# A nanobody against a peptidoglycan-binding domain from Priestia

This site posed the problem of covering a partly oily surface while satisfying the polar groups scattered across it. On the target, a peptidoglycan-binding domain-containing protein from Priestia, helices presented aliphatic and aromatic side chains among charged ones, beside a tail ending in phenylalanine. All structures and outcomes here were computed, and none was measured.

Target sequence: MLIKYGDRGNQVQLIQRMLIHLGYSLFGGADGIFGSSTLKAVEAFQQALYLQVDGLVGPKTLEKLYIKFNKTMF

Starting nanobody: QVQLVESGGGLVQAGGSLRLSCAASRRISNSLADAWFRQAPGKEREFVAKILGLINRTTYGDSVKGRFTISRDNAEYLVYLQMDSLKPEDTAVYYCAARVFRSSRSSGDIEVYWGQGTQVTVSS

The predicted pose of the binder on its target:
């Protein structure tokens, strides 16, 4: 799975809500559209987690997102 | 408001199989994680299985690993628990649960929804 700039839909919205929960600013909120604000937030998250800063939400970035939610998971 | 409803419970002989389903009263597009729990009389609620919505990663309780399988329907909110090789100790009320981002207010807030449960009874 790879989610990137220009993508849209429920998966994008879920990623946006995860980023907002973690304190990243998204202009327009979780609108389900992977635009410039979402790209910047993904890049900031990747930098903070010592990932490759490519703006691409692939398996490695998704795993780090879920690790940050481990306490709120079942 | 979302209500989760379990179905597929019943009486089955040891060694048998059942498939539980969990449906939402309306479509849920923002489920972060879905899970099954169970509770036998006089015992605490026990984790059975979970699935993470974006990556489809599954985790199982030790007592059910290898016998139970959690899955999701991609088109609708439907979560399943396939239960094989059932044992009398699997007898319990089974509950589905979902962690869902609140869609109407803060997009970062998370709520937990629980179903009312479905009885599974495994006779020896």
């Amino acid at each position: 799975m790879l989610i990137k700039y220009g993508d849209r839909g429920n998966q994008v919205q879920l990623i946006q809500r995860m980023l907002i929960h973690l304190g990243y600013s998204l202009f327009g909120g979780a609108d389900g559209i992977f635009g410039s604000s979402t790209l910047k937030a993904v890049e900031a998250f990747q930098q903070a987690l010592y990932l490759q800063v490519d703006g691409l939400v692939g398996p490695k970035t998704l795993e780090k997102l879920y690790i940050k939610f481990n306490k709120t998971m079942f | 408001q979302v209500q989760l409803v379990e179905s597929g419970g019943g009486l089955v002989q040891a060694g048998g199989s059942l498939r539980l389903s969990c449906a939402a009263s309306r479509r849920i597009s923002n489920s972060l994680a879905d899970a099954w729990f169970r509770q036998a009389p006089g015992k605490e609620r026990e984790f059975v299985a979970k699935i993470l919505g974006l990556i489809n990663r599954t985790t199982y309780g030790d007592s059910v690993k290898g016998r139970f399988t959690i899955s999701r329907d991609n088109a609708e909110y439907l979560v399943y628990l396939q239960m094989d090789s059932l044992k009398p100790e699997d007898t319990a009320v089974y509950y589905c649960a979902a962690r869902v981002f609140r869609s109407s207010r803060s997009s970062g807030d998370i709520e937990v929804y629980w179903g009312q449960g479905t009885q599974v009874t495994v006779s020896s």

Numbering runs sequentially along each chain, without an antibody scheme. The nanobody's CDR1 and CDR2 met the target's helical Y66, CDR3 lay against target R17, H21 and F69, and all three loops joined the framework around target F74. Each trial edited the best design so far, called the parent, and was compared with it.

## Trial 1: S29→N/L32→F

With S29→N/L32→F in CDR1, the modelled interaction got weaker. Asparagine turned a glancing contact with target N10 into a hydrogen bond. Phenylalanine kept leucine's contacts with target M18 and F69 but no longer packed against Y66 or M73. The rigid ring may have fitted poorly, though the two edits could not be judged separately.

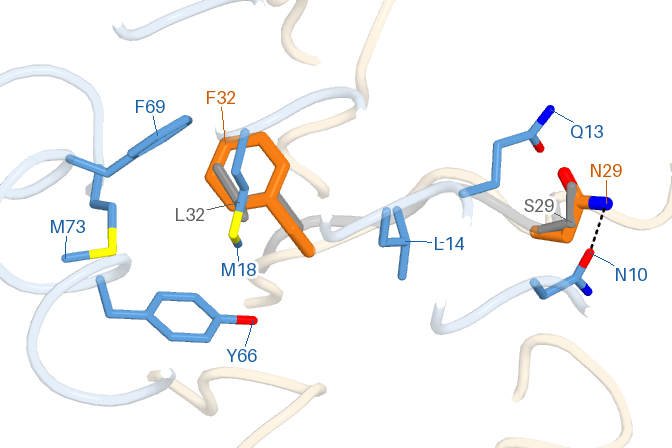
S29→N/L32→F near target N10, M18, Y66 and F69, with old side chains gray, new ones orange and target residues blue. Dashes in these pictures mark polar contacts in a single prediction; only those that persist from model to model count as bonds in the text.

## Trial 2: S31→G

S31→G in CDR1 was predicted to bind much more weakly. Both residues only grazed target L14. Elsewhere, binder L54 left target L62, and binder K50 gained a hydrogen bond to target N70. These shifts hardly explained so large a loss; glycine may have loosened the loop.

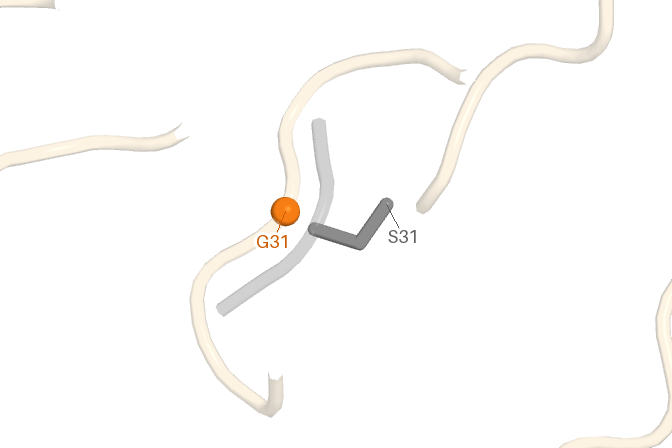
S31→G, with no target residue close enough to be drawn.

## Trial 3: G108→N

G108→N in CDR3 left predicted affinity essentially unchanged. The backbone hydrogen bond to target H21 survived, and asparagine added bonds to the side chain and backbone of target R17, while binder L32 stopped packing on target Y66. The new bonds may only have replaced bonds to water. The starting design remained the parent.

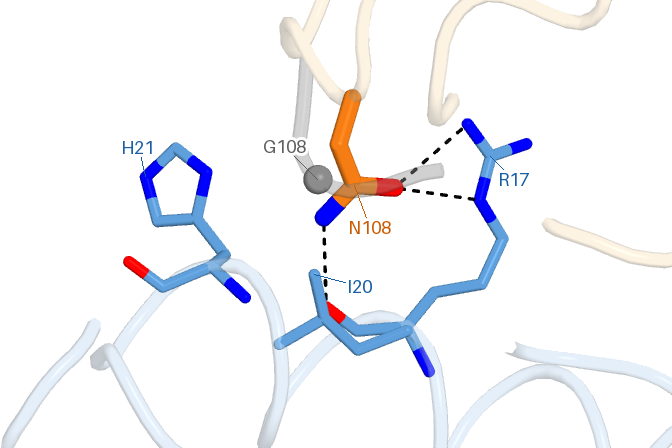
G108→N beside target R17, I20 and H21.

## Trial 4: F101→Y/V112→I

Computed binding went down sharply with F101→Y/V112→I in CDR3. In the parent, F101 lay against target L14, R17, M18 and F69, and V112 against target F74. The variant could not be placed reliably on the target. Burying a hydroxyl or crowding F74 might have been costly, but neither explanation could be checked.

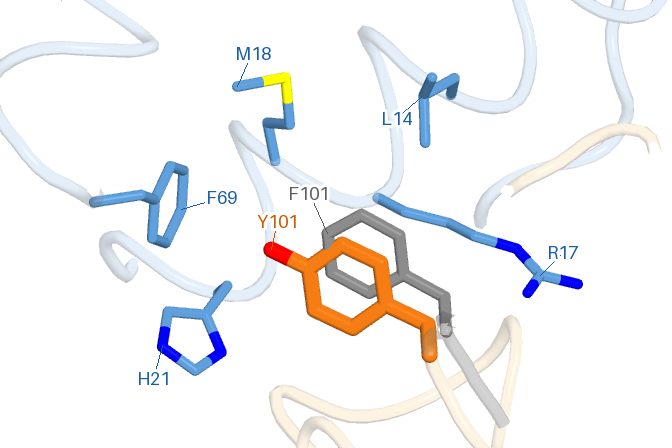
F101→Y with target L14, R17, M18, H21 and F69.

## Trial 5: L54→K/R102→K

L54→K/R102→K, in CDR2 and CDR3, was expected to reduce affinity greatly. L54 had nestled among target Q11, L14, L62 and Y66, while R102 had bonded to target R17 through its backbone. No trustworthy binding arrangement emerged. A charge in leucine's largely oily niche was the likelier cause, although it was not tested alone.

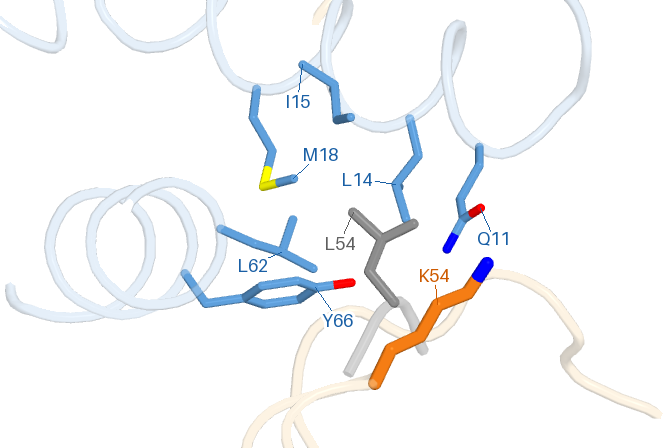
L54→K among target Q11, L14, L62 and Y66.

## Trial 6: A97→V

A97→V, at the base of CDR3, lowered predicted affinity. Valine touched target F74 just as alanine had, so the contacts offered no explanation. With several binder side chains already around that ring, there may have been little room for a branched one.

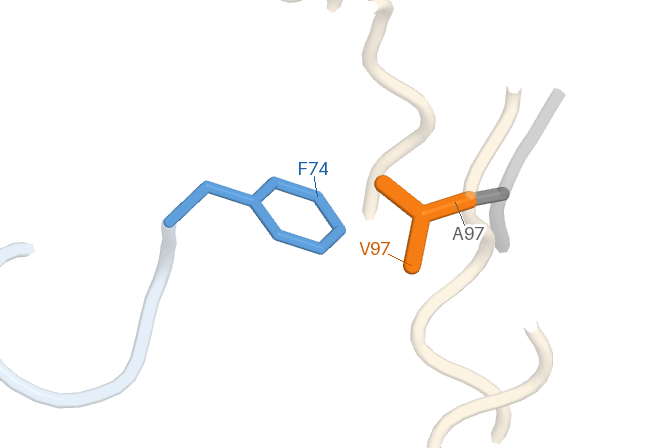
A97→V next to target F74.

## Trial 7: N30→F

N30→F in CDR1 made the modelled interaction stronger. Asparagine had only brushed target L14 and R17, whereas phenylalanine packed against N10, Q11 and L14. Covering this stretch of helix with a broad nonpolar ring probably outweighed the loss of packing between binder L32 and target Y66. This design became the parent.

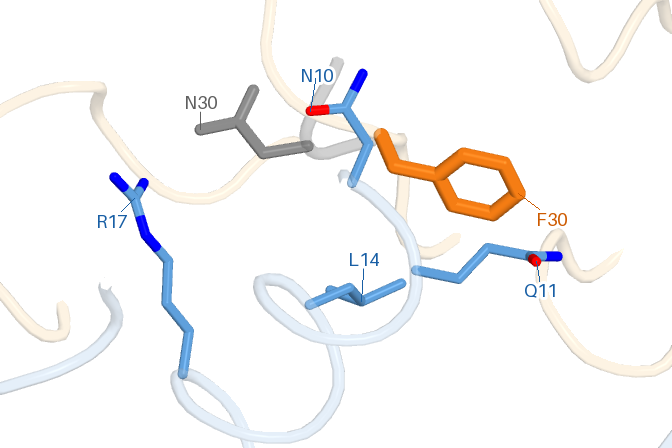
N30→F with target N10, Q11, L14 and R17.

## Trial 8: I110→V

Predicted affinity was far lower after I110→V in CDR3. The shorter side chain still reached target F69, but binder L52 lost touch with target M73. One missing methylene may have slackened the packing near the target's tail, though the visible change was small for such an effect.

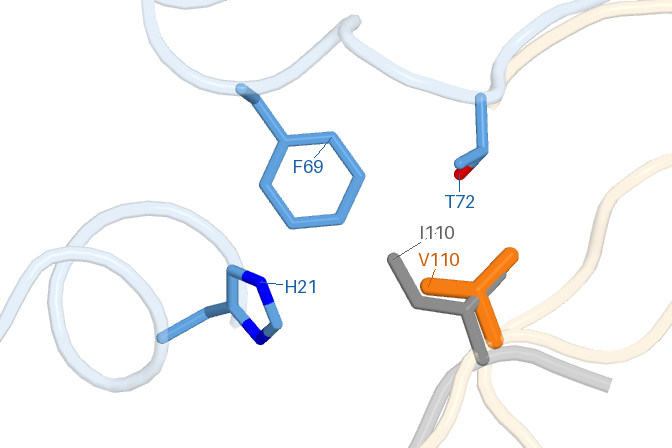
I110→V near target H21, F69 and T72.

## Trial 9: F101→G

F101→G in CDR3 weakened the modelled interaction severely. The ring had spanned target L14, R17, M18, H21 and F69, while glycine made only faint contact with R17. Binder F30 also moved from target N10 and Q11 toward Q13 and R17. Removing the ring probably left a hydrophobic gap that its neighbours could not fill.

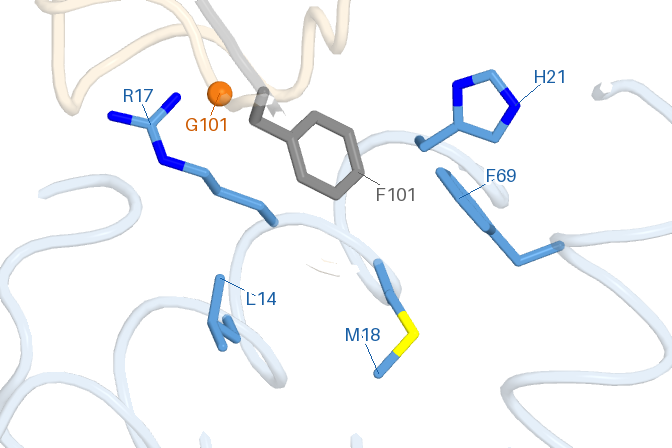
F101→G with target L14, R17, M18, H21 and F69.

## Trial 10: A33→L/R102→H

The variant carrying A33→L/R102→H, in CDR1 and CDR3, was predicted to bind far more weakly. Leucine kept the contact with target F74, and histidine kept the backbone bond to target R17. Binder F30, however, abandoned target N10, Q11 and L14 for R17. Leucine's bulk may have displaced CDR1, but histidine could also have contributed.

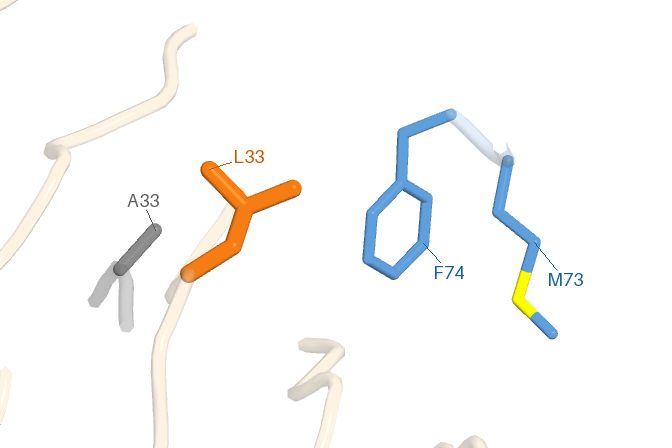
A33→L beside target M73 and F74.

## Trial 11: L32→V

Computed binding fell with L32→V in CDR1. Valine retained target F69 and the backbone bond to Y66, but traded packing on L14 for packing on Y66. Binder G53 also lost its bond to that tyrosine. With the earlier phenylalanine variant, this suggested that leucine's particular length and shape suited the space between the target's helices.

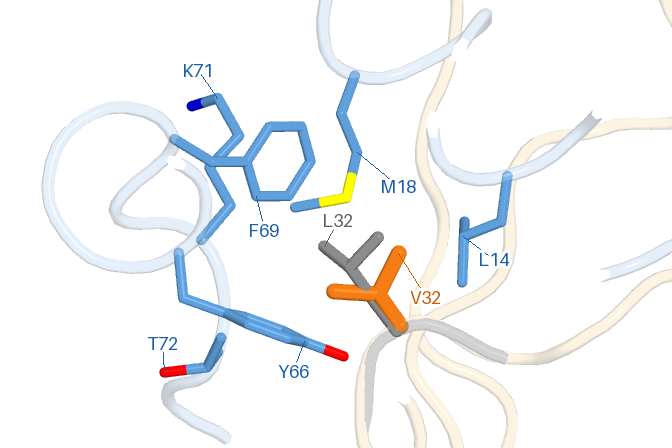
L32→V among target L14, M18, Y66 and F69.

## Trial 12: S29→V

S29→V in CDR1 was expected to reduce affinity. In this parent, serine hydrogen-bonded to target R17. Valine, lacking a hydroxyl, instead packed on target N10 and bonded to it through the backbone, apparently a poor exchange.

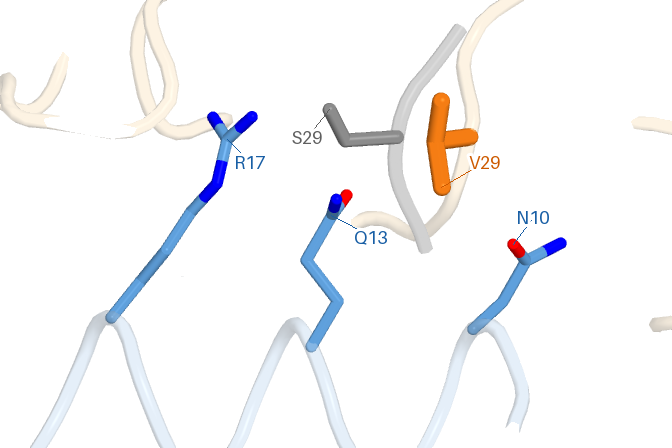
S29→V near target N10, Q13 and R17.

## Trial 13: S29→R

S29→R also gave lower predicted affinity. The bond to target R17 again gave way to a backbone bond to N10, and binder L32 came off target F69. Charge repulsion by R17 was possible, but the loss of serine's hydroxyl would account for both this result and valine's.

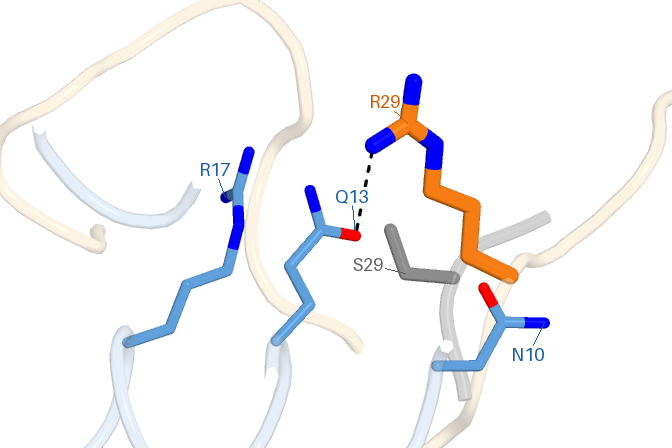
S29→R near target N10, Q13 and R17.

## Trial 14: L52→W

With L52→W in CDR2, computed binding dropped steeply. Leucine had packed on target Y66 and M73. Tryptophan kept Y66 but met N70 in place of M73, and binder L32 lost target L14. The indole was probably too large to fit without disturbing adjacent packing.

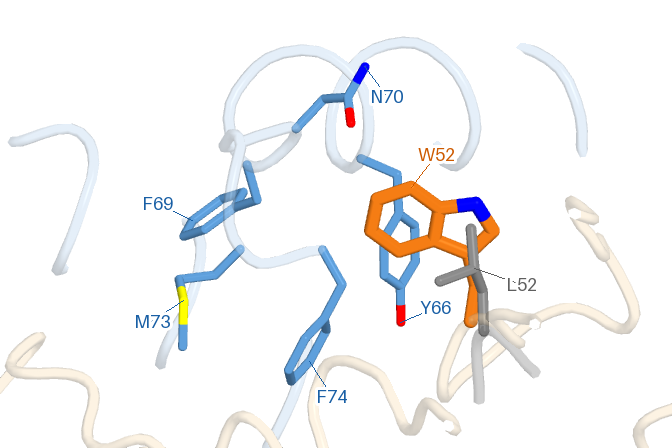
L52→W with target Y66, N70 and M73.

## Trial 15: D34→E

D34→E in CDR1 weakened the modelled interaction. Neither acid made more than marginal contact with target F74, but binder L32 lost its packing on target F69. Since the charge was unchanged, the longer side chain may have acted indirectly, through the shape of the loop.

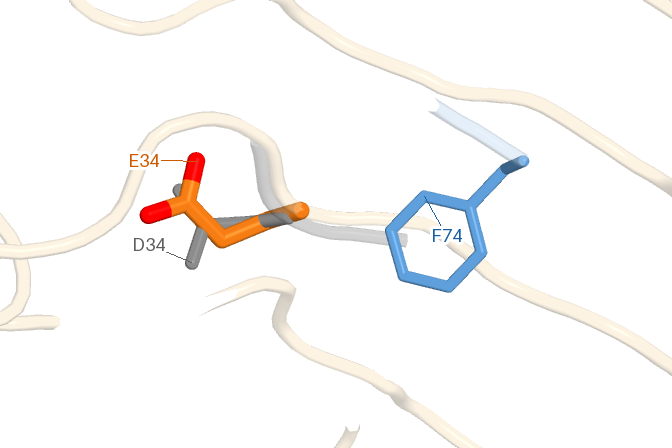
D34→E near target F74.

## Trial 16: G53→T/R99→G

Predicted affinity declined with G53→T/R99→G, in CDR2 and CDR3. Threonine preserved the backbone bond to target Y66. R99 had bonded to the backbone of target T72 and packed on T72 and F74, whereas glycine scarcely reached the tail. Losing that hold was a plausible cause, although threonine's share was unknown.

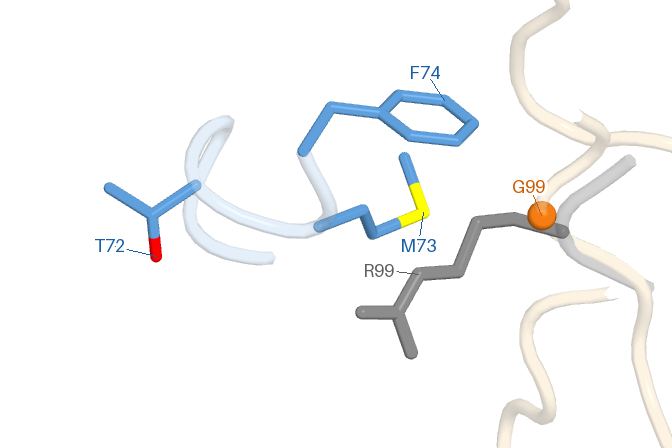
R99→G beside target T72, M73 and F74.

## Trial 17: A33→S/G53→S

A33→S/G53→S, in CDR1 and CDR2, was expected to enhance affinity. S53 added a side-chain hydrogen bond to target Y66 alongside the backbone one, while S33 largely withdrew from target F74. Binder L32 regained packing on Y66, binder L52 left target M73, and binder R99 switched its bond from the backbone of target T72 to that of F69. A better hold on Y66 may have explained the gain, but neither serine was tested alone. Both were carried into the new parent.

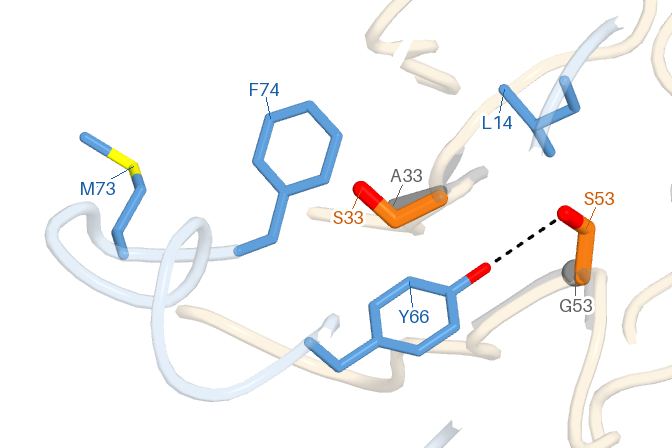
A33→S/G53→S with target L14, Y66, M73 and F74.

## Trial 18: L52→I

The L52→I variant in CDR2 was predicted to bind more weakly. Isoleucine still packed on target Y66, but binder S53 and L54 lost their hydrogen bonds to that residue. Branching closer to the backbone may have shifted the loop. As with tryptophan, hydrophobicity alone seemed not to replace leucine's shape.

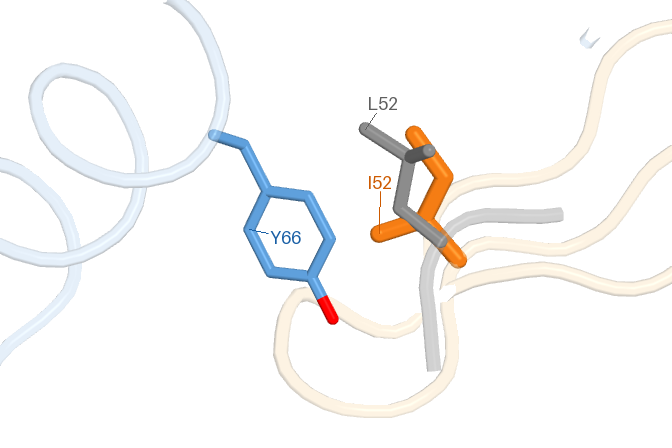
L52→I against target Y66.

## Trial 19: S29→G/L54→M

Computed binding went down with S29→G/L54→M, in CDR1 and CDR2. Glycine gave up the bond to target R17. Methionine kept leucine's contacts and also reached target I15, but binder S53 lost its backbone bond to target Y66 and binder I110 left target H21. The result fitted the other serine replacements at position 29, leaving methionine's own effect unresolved.

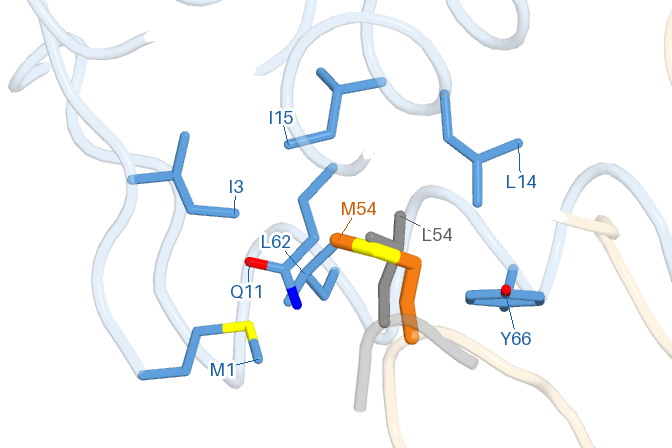
L54→M among target Q11, L14, I15, L62 and Y66.

## What this target wants from a binder

The best design came from trial 17 and carried N30→F/A33→S/G53→S. It was predicted to bind far more tightly than the starting nanobody, and its interface was modelled with confidence.

Final nanobody: QVQLVESGGGLVQAGGSLRLSCAASRRISFSLSDAWFRQAPGKEREFVAKILSLINRTTYGDSVKGRFTISRDNAEYLVYLQMDSLKPEDTAVYYCAARVFRSSRSSGDIEVYWGQGTQVTVSS

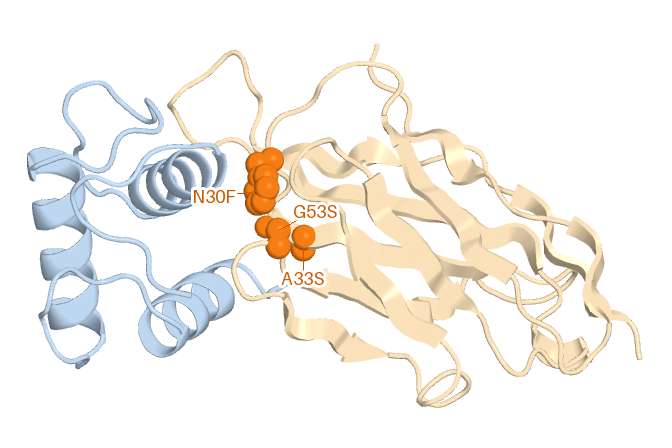
The final complex, with the target pale blue, the binder pale orange and side chains that differ from the start as orange spheres.

The predictions favored well-fitted hydrophobic cover for the target's helices. Binder F30 supplied an aromatic ring over target N10, Q11 and L14, and binder F101 another across target L14, R17, M18, H21 and F69. Leucines suited binder positions 32, 52 and 54 around target Y66, and isoleucine suited position 110 against target F69.

Among polar contacts, they favored a small hydroxyl at binder position 29 for target R17 and, as part of a paired edit with S33, another at 53 for target Y66. Binder R57 kept a salt bridge to target E63, though its value went untested. Target F74 rested among binder A35, F37, K50, A97, R99 and V112, where added bulk never helped.

The predictions argued against glycine at binder positions 31 and 101 and, less certainly because the edits were paired, against lysine at 54 or removal of the arginine at 99. Even conservative changes at 32, 34, 52 and 110 lowered computed binding, so the shape of a side chain appeared to matter here as much as its chemical class.